# Recognition of a Myxococcia CBS domain-containing protein by a helical minibinder

Target, a CBS domain-containing protein from Myxococcia: MSSSDRPIRDFMTPSVHTISMESTLPEARNLMQEHGIRHLPVLDEGKLVGLLSDRDLARLEGFPMVDFNLVSVPDAMSEQPYVVSPDTAALEVVRTMRDQRYGSAIVTEAGKVVGVFTTTDALRALADEWS

Starting binder, 76 residues: MSESERRRAREEARAWRRLRRRAEEEVEKYGNNPEAVRIAREIIREGDRAIEESPDPAFAAKLMIILLKQILIALQ

Predicted structure:
Amino acid sequence: MSSSDRPIRDFMTPSVHTISMESTLPEARNLMQEHGIRHLPVLDEGKLVGLLSDRDLARLEGFPMVDFNLVSVPDAMSEQPYVVSPDTAALEVVRTMRDQRYGSAIVTEAGKVVGVFTTTDALRALADEWS
Amino acid sequence: MSESERRRAREEARAWRRLRRRAEEEVEKYGNNPEAVRIAREIIREGDRAIEESPDPAFAAKLMIILLKQILIALQ
């Protein structure tokens, strides 16, 4: 299999932190800060239902009228994350992220989140190839 | 804007319009908190334009939904 056909599982981050729809935004912020991550897949009974991003939280935090304790995770999250299988060609994933301006791809298998592939992961893969 | 960004903006705008329509009904039922009623009516009146004129319509719609839900809690 050529490098252009390598699956996304070869490049993804498999240690994925997630939150439930019933979590709070302060909890999500704390988790992002604790682990140095910018995206949290949102689960409902184990099923991926959305994506919560650091950028979206930061933008909401910029509005004093927003009471962060009253905002539900479903209202703050994106319901249409870019989702791929572990077998999806990494080149296809990178091209889609570039063209559709996704900050990450959520990797799922049998309905479960098994990894995430971020722009940082893409830069790491590129840096590794150029070394 | 990418196709994915435009799709998200449309979906959030639809969600906003559904909430606005419900809120129009709820505001007419409740008068116990006149400051909350005034704020709710302002959000309802200005929401569509705020979204349409925003450089990021998907976020603007999300913000309007969040603010309207907060004020609807205060009405109850």

The target site combined helical residues, including Arg59, Leu60, Asp75 and Gln100, with loop residues such as Phe63, Met65, Val66 and the stretch from Met77 to Gln80. The binder's N-terminus and first helix met the target's Gln80, Gln100, Arg101 and Tyr102, while its third helix lay across the region from Arg59 to Met77.

All structures and binding effects described here were computed, and only experiment could confirm them. Each variant was made from, and compared with, the best design so far, called the template.

## 1. E5Q/Q70E

The binder's Glu5 formed a salt bridge with target Arg101, and its Gln70 hydrogen-bonded to the backbone of target Met65 and Asp67. Predicted affinity after E5Q/Q70E stood far below that of the template, and no reliable binding mode emerged. Gln5 gave up a charge, while Glu70 lacked a hydrogen-bond donor and may have repelled Asp67; either could have been responsible.

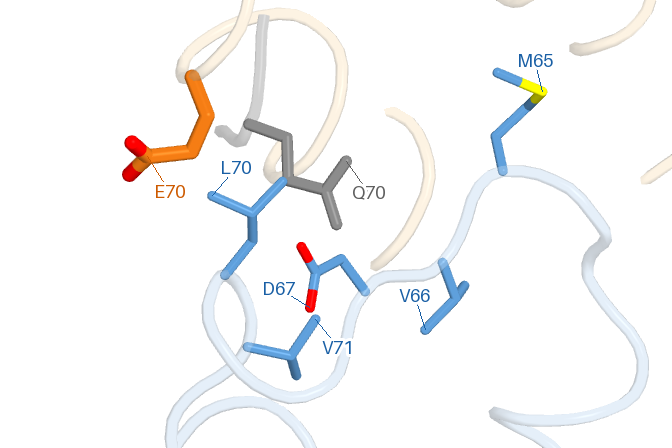
Q70E near target Met65, Val66 and Asp67, with the old side chain gray, the new one orange and target residues blue. The close-ups each come from a single predicted structure, whose polar contacts are dashed; a bond that most other predictions lack is treated as absent in the text.

## 2. S4A/K69A

Binder Ser4 hydrogen-bonded to target Gln100 and rested against Tyr102, while binder Lys69 paired with target Asp75. The variant was classed as strongly affinity-lowering in the prediction, and its placement was uncertain. A hydroxyl and a salt bridge had been removed together, so their costs could not be separated here.

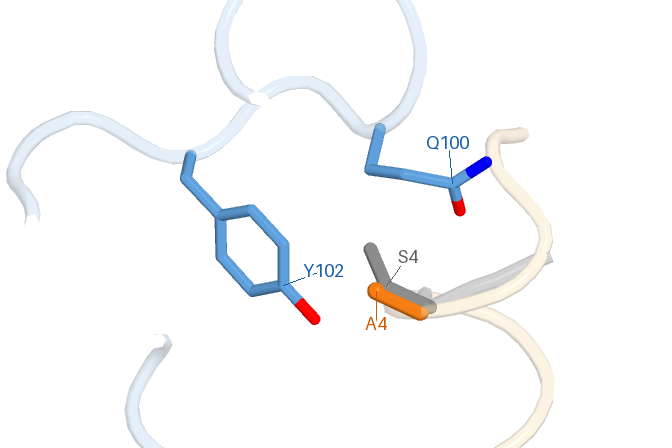
S4A beside target Gln100 and Tyr102, superimposed on the template's pose.

## 3. S2T/S4Y

Binder Ser2 and Ser4 both hydrogen-bonded to the backbone of target Gln100. Overall, predicted binding moved in neither direction. Thr2 lay against the target's Gln100 and Arg101, and Tyr4 against Gln80 and Tyr102, but the serines' side-chain bonds and Glu5's packing on Arg101 disappeared. The gains and losses may have cancelled.

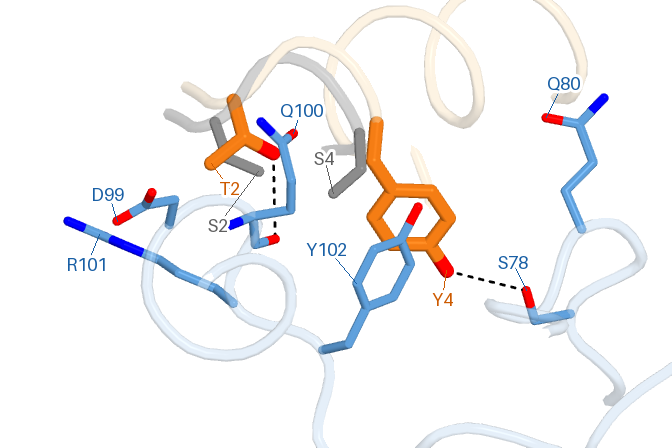
S4Y and S2T with target Gln80, Gln100, Arg101 and Tyr102.

## 4. I66V

Binder Ile66 nestled among the target's Leu60, Val66 and Val71. Modelling suggested that I66V hindered recognition of the target. The new valine still met Val66 and Val71 and also touched Asp75, but no longer reached Leu60. Shortening the side chain by one carbon probably left this hydrophobic patch incompletely covered.

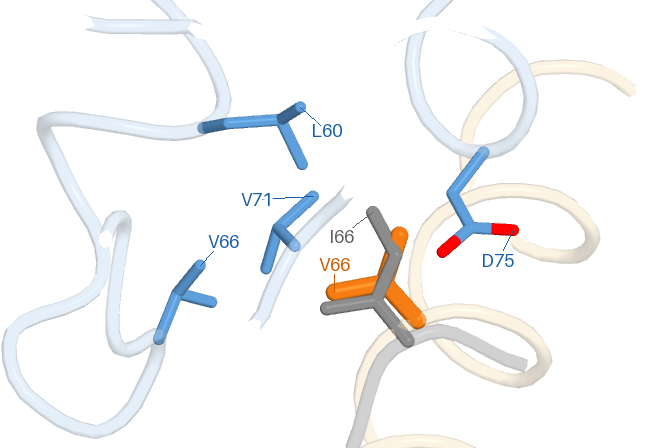
I66V among target Leu60, Val66, Val71 and Asp75.

## 5. E3I/K62L/L63V

The backbone of binder Glu3 bonded to target Gln100, Lys62 donated hydrogen bonds to the target backbone at Asp75 and Met77, and Leu63 touched target Phe63. Against the template, the variant was predicted to be a much poorer binder, with no dependable pose. Leucine could not replace lysine's amino group, and valine is shorter than leucine and less suited to a helix, though no single cause was isolated.

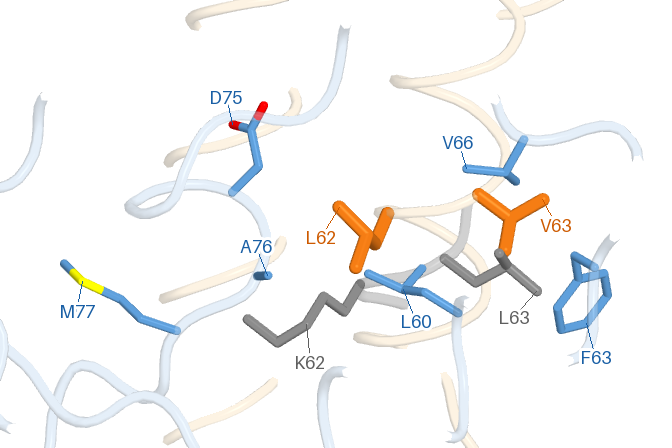
K62L and L63V near target Phe63, Asp75, Ala76 and Met77.

## 6. K62V/I66Y

Binder Lys62 bonded to the target backbone on either side of Ala76, and Ile66 covered target Leu60, Val66 and Val71. Computed affinity after K62V/I66Y fell well short of the template's, and the complex could not be modelled with confidence. Loss of the lysine's bonds, crowding by the tyrosine ring, or both could account for this.

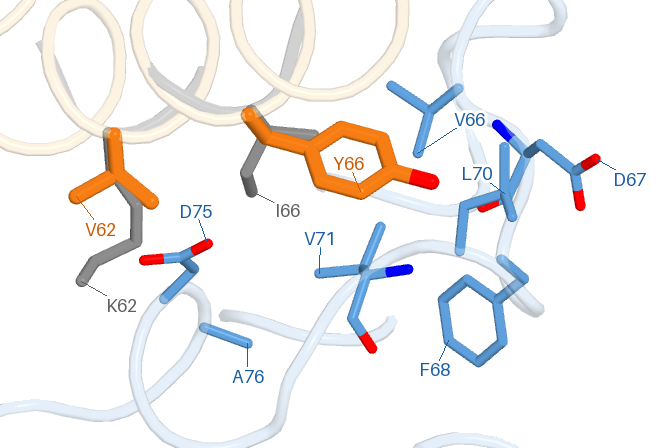
I66Y and K62V superimposed on the template's pose, near target Val66, Val71, Asp75 and Ala76.

## 7. R10E/E11H

Binder Arg10 had no lasting contact with the target, and Glu11 leaned on target Gln80. The prediction marked R10E/E11H as affinity-enhancing, and it became the template. His11 kept the Gln80 contact and hydrogen-bonded to target Glu79, while binder Ser4 gained a bond to Gln100. Replacing an acid with a donor near Glu79 was a plausible cause, although Glu10, which made no steady contact, may have contributed indirectly.

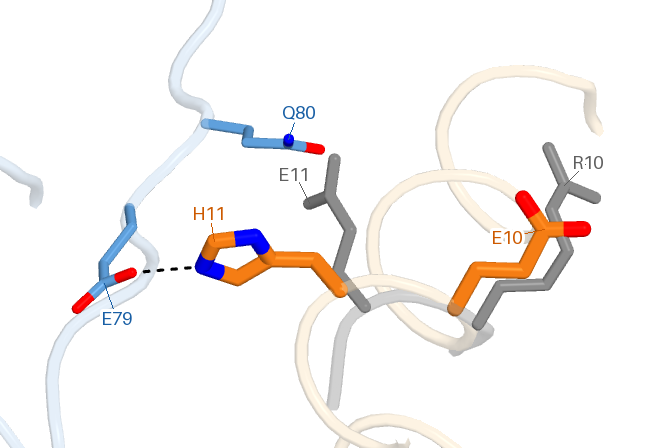
E11H and R10E with target Glu79 and Gln80.

## 8. A15K

Binder Ala15, one helical turn beyond His11, made no persistent contact with the target. With A15K the direction of predicted binding was upward, and the mutation was carried forward. Lys15 lay along target Glu79 and formed a salt bridge with it, while binder Lys62 shifted a backbone bond from target Asp75 to Ala76. The long, positive side chain apparently reached a charge that alanine could not.

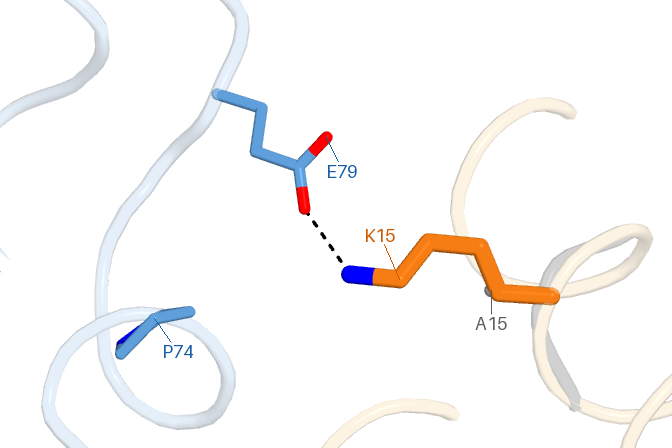
A15K with target Pro74 and Glu79.

## 9. E5P

In this template, binder Glu5 rested against target Arg101. The model indicated that E5P impaired recognition. Pro5 touched Gln100 instead, while binder Ser2 lost its packing on Gln100 and Ser4 its bond to that residue's backbone. Besides removing a charge complementary to Arg101, the rigid proline probably disturbed the start of the helix.

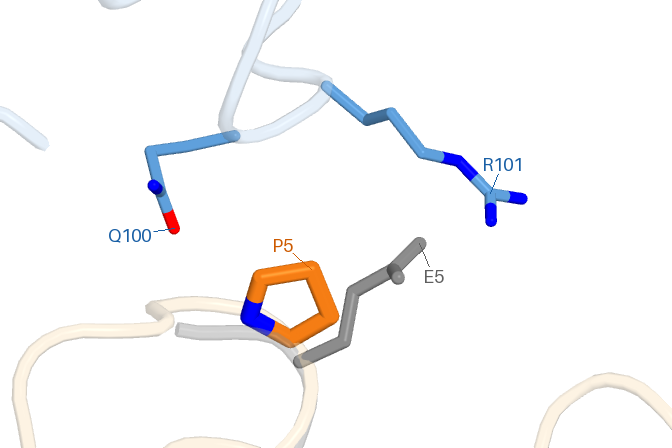
E5P beside target Gln100 and Arg101.

## 10. F59L/K62S/Q70T

Binder Phe59 lay against the target's Arg59, Leu60 and Phe63, while Lys62 and Gln70 bonded to the target backbone at Ala76/Met77 and Met65/Asp67, respectively. These mutations were expected to leave a far weaker binder than the template, and no convincing pose was found. Every replacement was smaller and may have fallen short of its partners, but their individual effects remained unknown.

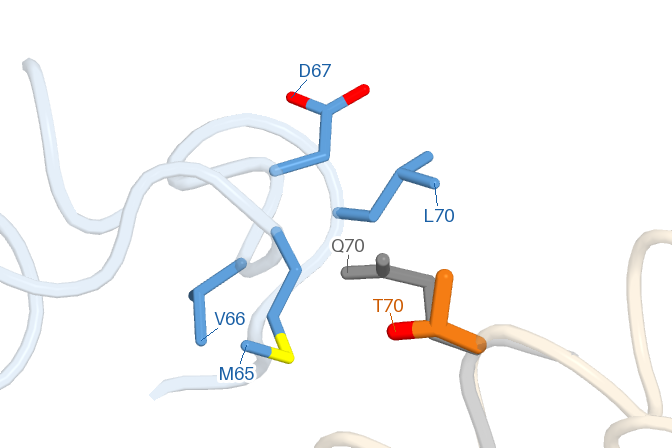
Q70T superimposed on the template's pose, near target Met65, Val66 and Asp67.

## 11. D56W/L63V/I66N

Binder Asp56 formed a salt bridge with target Arg59, Leu63 met target Phe63, and Ile66 covered the patch around target Val66. Modelled affinity after D56W/L63V/I66N lay far below the template's, without a trustworthy complex. Losing the charge pair, trimming the leucine and setting a polar amide against hydrophobic residues were all possible causes.

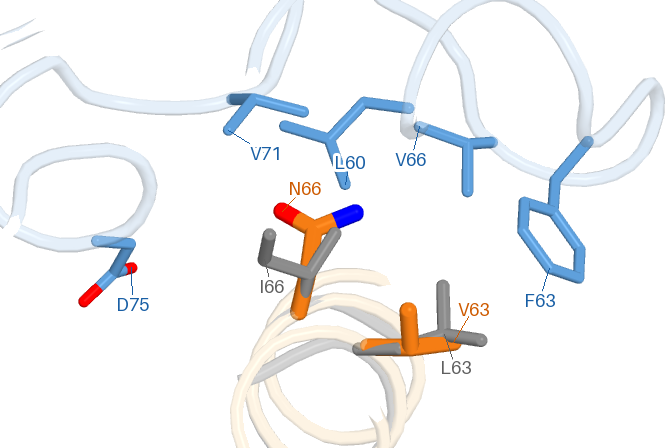
I66N and L63V superimposed on the template's pose, near target Leu60, Phe63, Val66 and Val71.

## 12. F59K

The ring of binder Phe59 contacted target Arg59, Leu60 and Phe63. F59K was computed to be sharply affinity-lowering, and no well-defined binding mode remained. This single mutation showed how much depended on the position. Lysine presumably offered too little nonpolar surface and placed a positive charge beside Arg59.

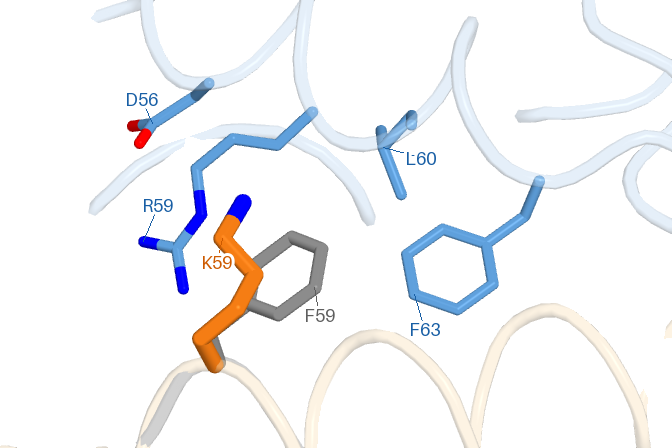
F59K superimposed on the template's pose, with target Asp56, Arg59, Leu60 and Phe63.

## 13. S2A

Binder Ser2 now merely rested on target Gln100. Predicted binding showed no clear shift with S2A, and the template was retained. Ala2 made the same contact, suggesting that the hydroxyl added little in this setting.

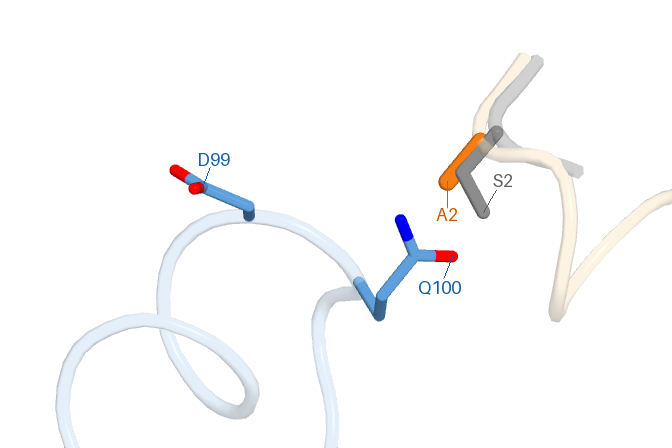
S2A beside target Asp99 and Gln100.

## 14. R7T/F59Y

Binder Arg7 lay against target Gln80, and Phe59 against target Arg59, Leu60 and Phe63. The calculations suggested that R7T/F59Y severely hindered recognition. Thr7 only grazed Gln80. Tyr59 stayed on Arg59 and hydrogen-bonded to its backbone, but left Leu60 and Phe63. The new bond may have been a poor trade for hydrophobic contact, although R7T could have shared the blame.

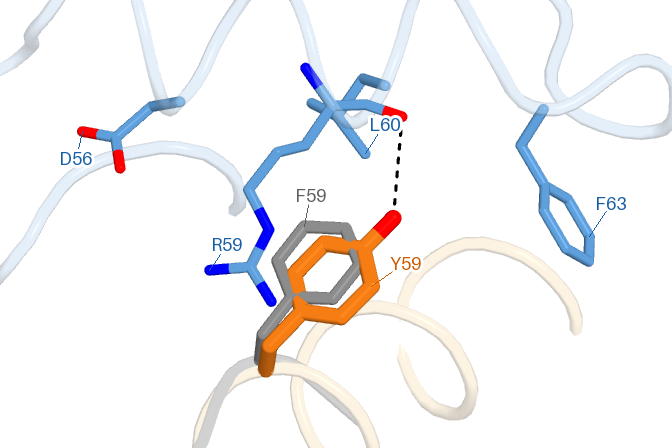
F59Y with target Asp56, Arg59, Leu60 and Phe63.

## 15. F59V

Binder Phe59, which spanned target Arg59, Leu60 and Phe63, was here replaced by a small nonpolar residue. F59V was predicted to make a much poorer binder than the template. Val59 reached only Arg59. Binder Asp56 also lost its salt bridge, and Gln70 its contacts with target Met65 and Val66. Hydrophobicity alone seemed insufficient: the ring's size and shape probably helped seat the whole helix.

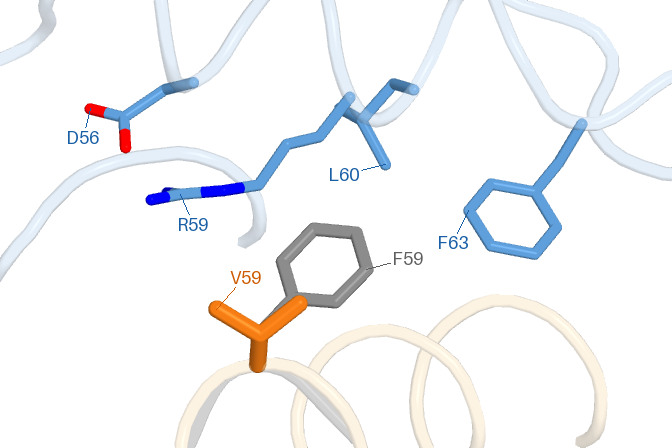
F59V with target Asp56, Arg59, Leu60 and Phe63.

## 16. S2T/S4A/R8E

Binder Ser2 touched target Gln100, Ser4 hydrogen-bonded to it, and Arg8 only brushed the target's Ser78, Gln80, Gln100 and Tyr102. Predicted affinity after S2T/S4A/R8E stood above that of the template, which this variant replaced.

Thr2 bonded to the Gln100 backbone and touched Arg101. Ala4 kept its backbone bond to Gln100 and its packing on Tyr102, and binder Glu3 regained a backbone bond to Gln100. Glu8 hydrogen-bonded to Ser78 and, through its backbone, to Gln80. The gain could not be assigned to one mutation, but the tolerance of Ala4 pointed to K69A as the likelier culprit in variant 2.

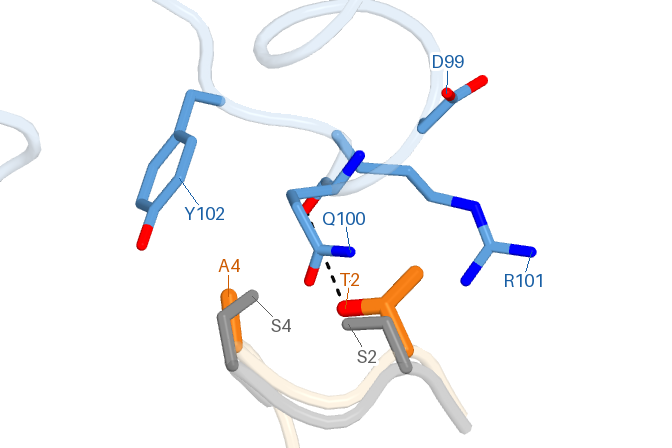
S4A and S2T with target Asp99, Gln100, Arg101 and Tyr102.

## 17. E28A

Binder Glu28, further along the first helix, had no stable contact with the target. E28A was rated affinity-preserving by the model and was not adopted. Ala28 likewise stayed clear of the target, consistent with a position outside the interface, and added packing of binder Glu8 on target Ser78 brought no evident benefit.

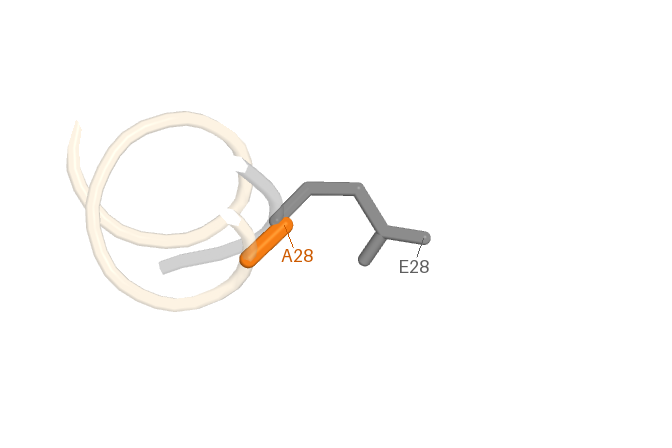
E28A, with no target residue near enough to be drawn.

## The final design and the target's preferences

The best design was variant 16, which carried S2T/S4A/R8E/R10E/E11H/A15K. It had a confidently modelled interface and was predicted to bind far better than the starting design.

Final sequence: MTEAERREAEHEARKWRRLRRRAEEEVEKYGNNPEAVRIAREIIREGDRAIEESPDPAFAAKLMIILLKQILIALQ

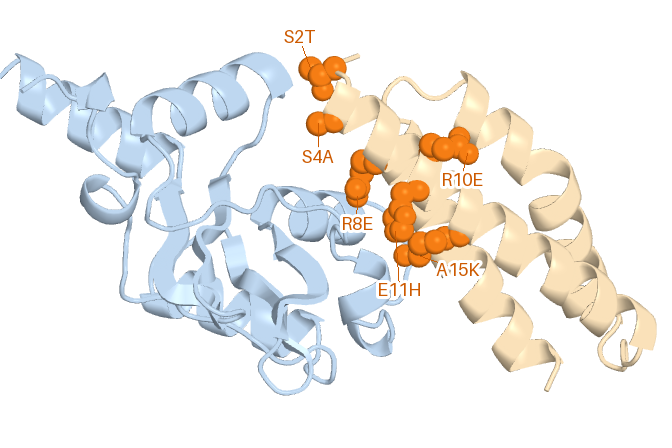
The final complex, with the target pale blue, the binder pale orange and side chains that differ from the start as orange spheres.

The predictions favored leaving the binder's third helix intact. The clearest preferences were for phenylalanine at 59, against target Arg59, Leu60 and Phe63, and isoleucine at 66, against target Leu60, Val66 and Val71. Around them, binder Leu63 and Leu67 supplied further nonpolar contact, Asp56 and Lys69 paired with target Arg59 and Asp75, and Lys62 and Gln70 bonded to the target backbone. The evidence for these surrounding residues was weaker, since Leu67 was never mutated and the others only in combination.

The predicted gains came from the binder's N-terminus and first helix. Target Glu79 favored a lysine at binder position 15 and probably a hydrogen-bond donor such as histidine at 11. Glu8 appeared to suit target Ser78, and Glu5 complemented target Arg101. Positions 2 and 4 accepted several side chains, perhaps because target Gln100 was held largely by the binder's backbone. The changes to avoid, by these predictions, were proline at 5, a smaller or charged residue at 59, a shorter one at 66, and probably any that stripped the third helix of its polar contacts.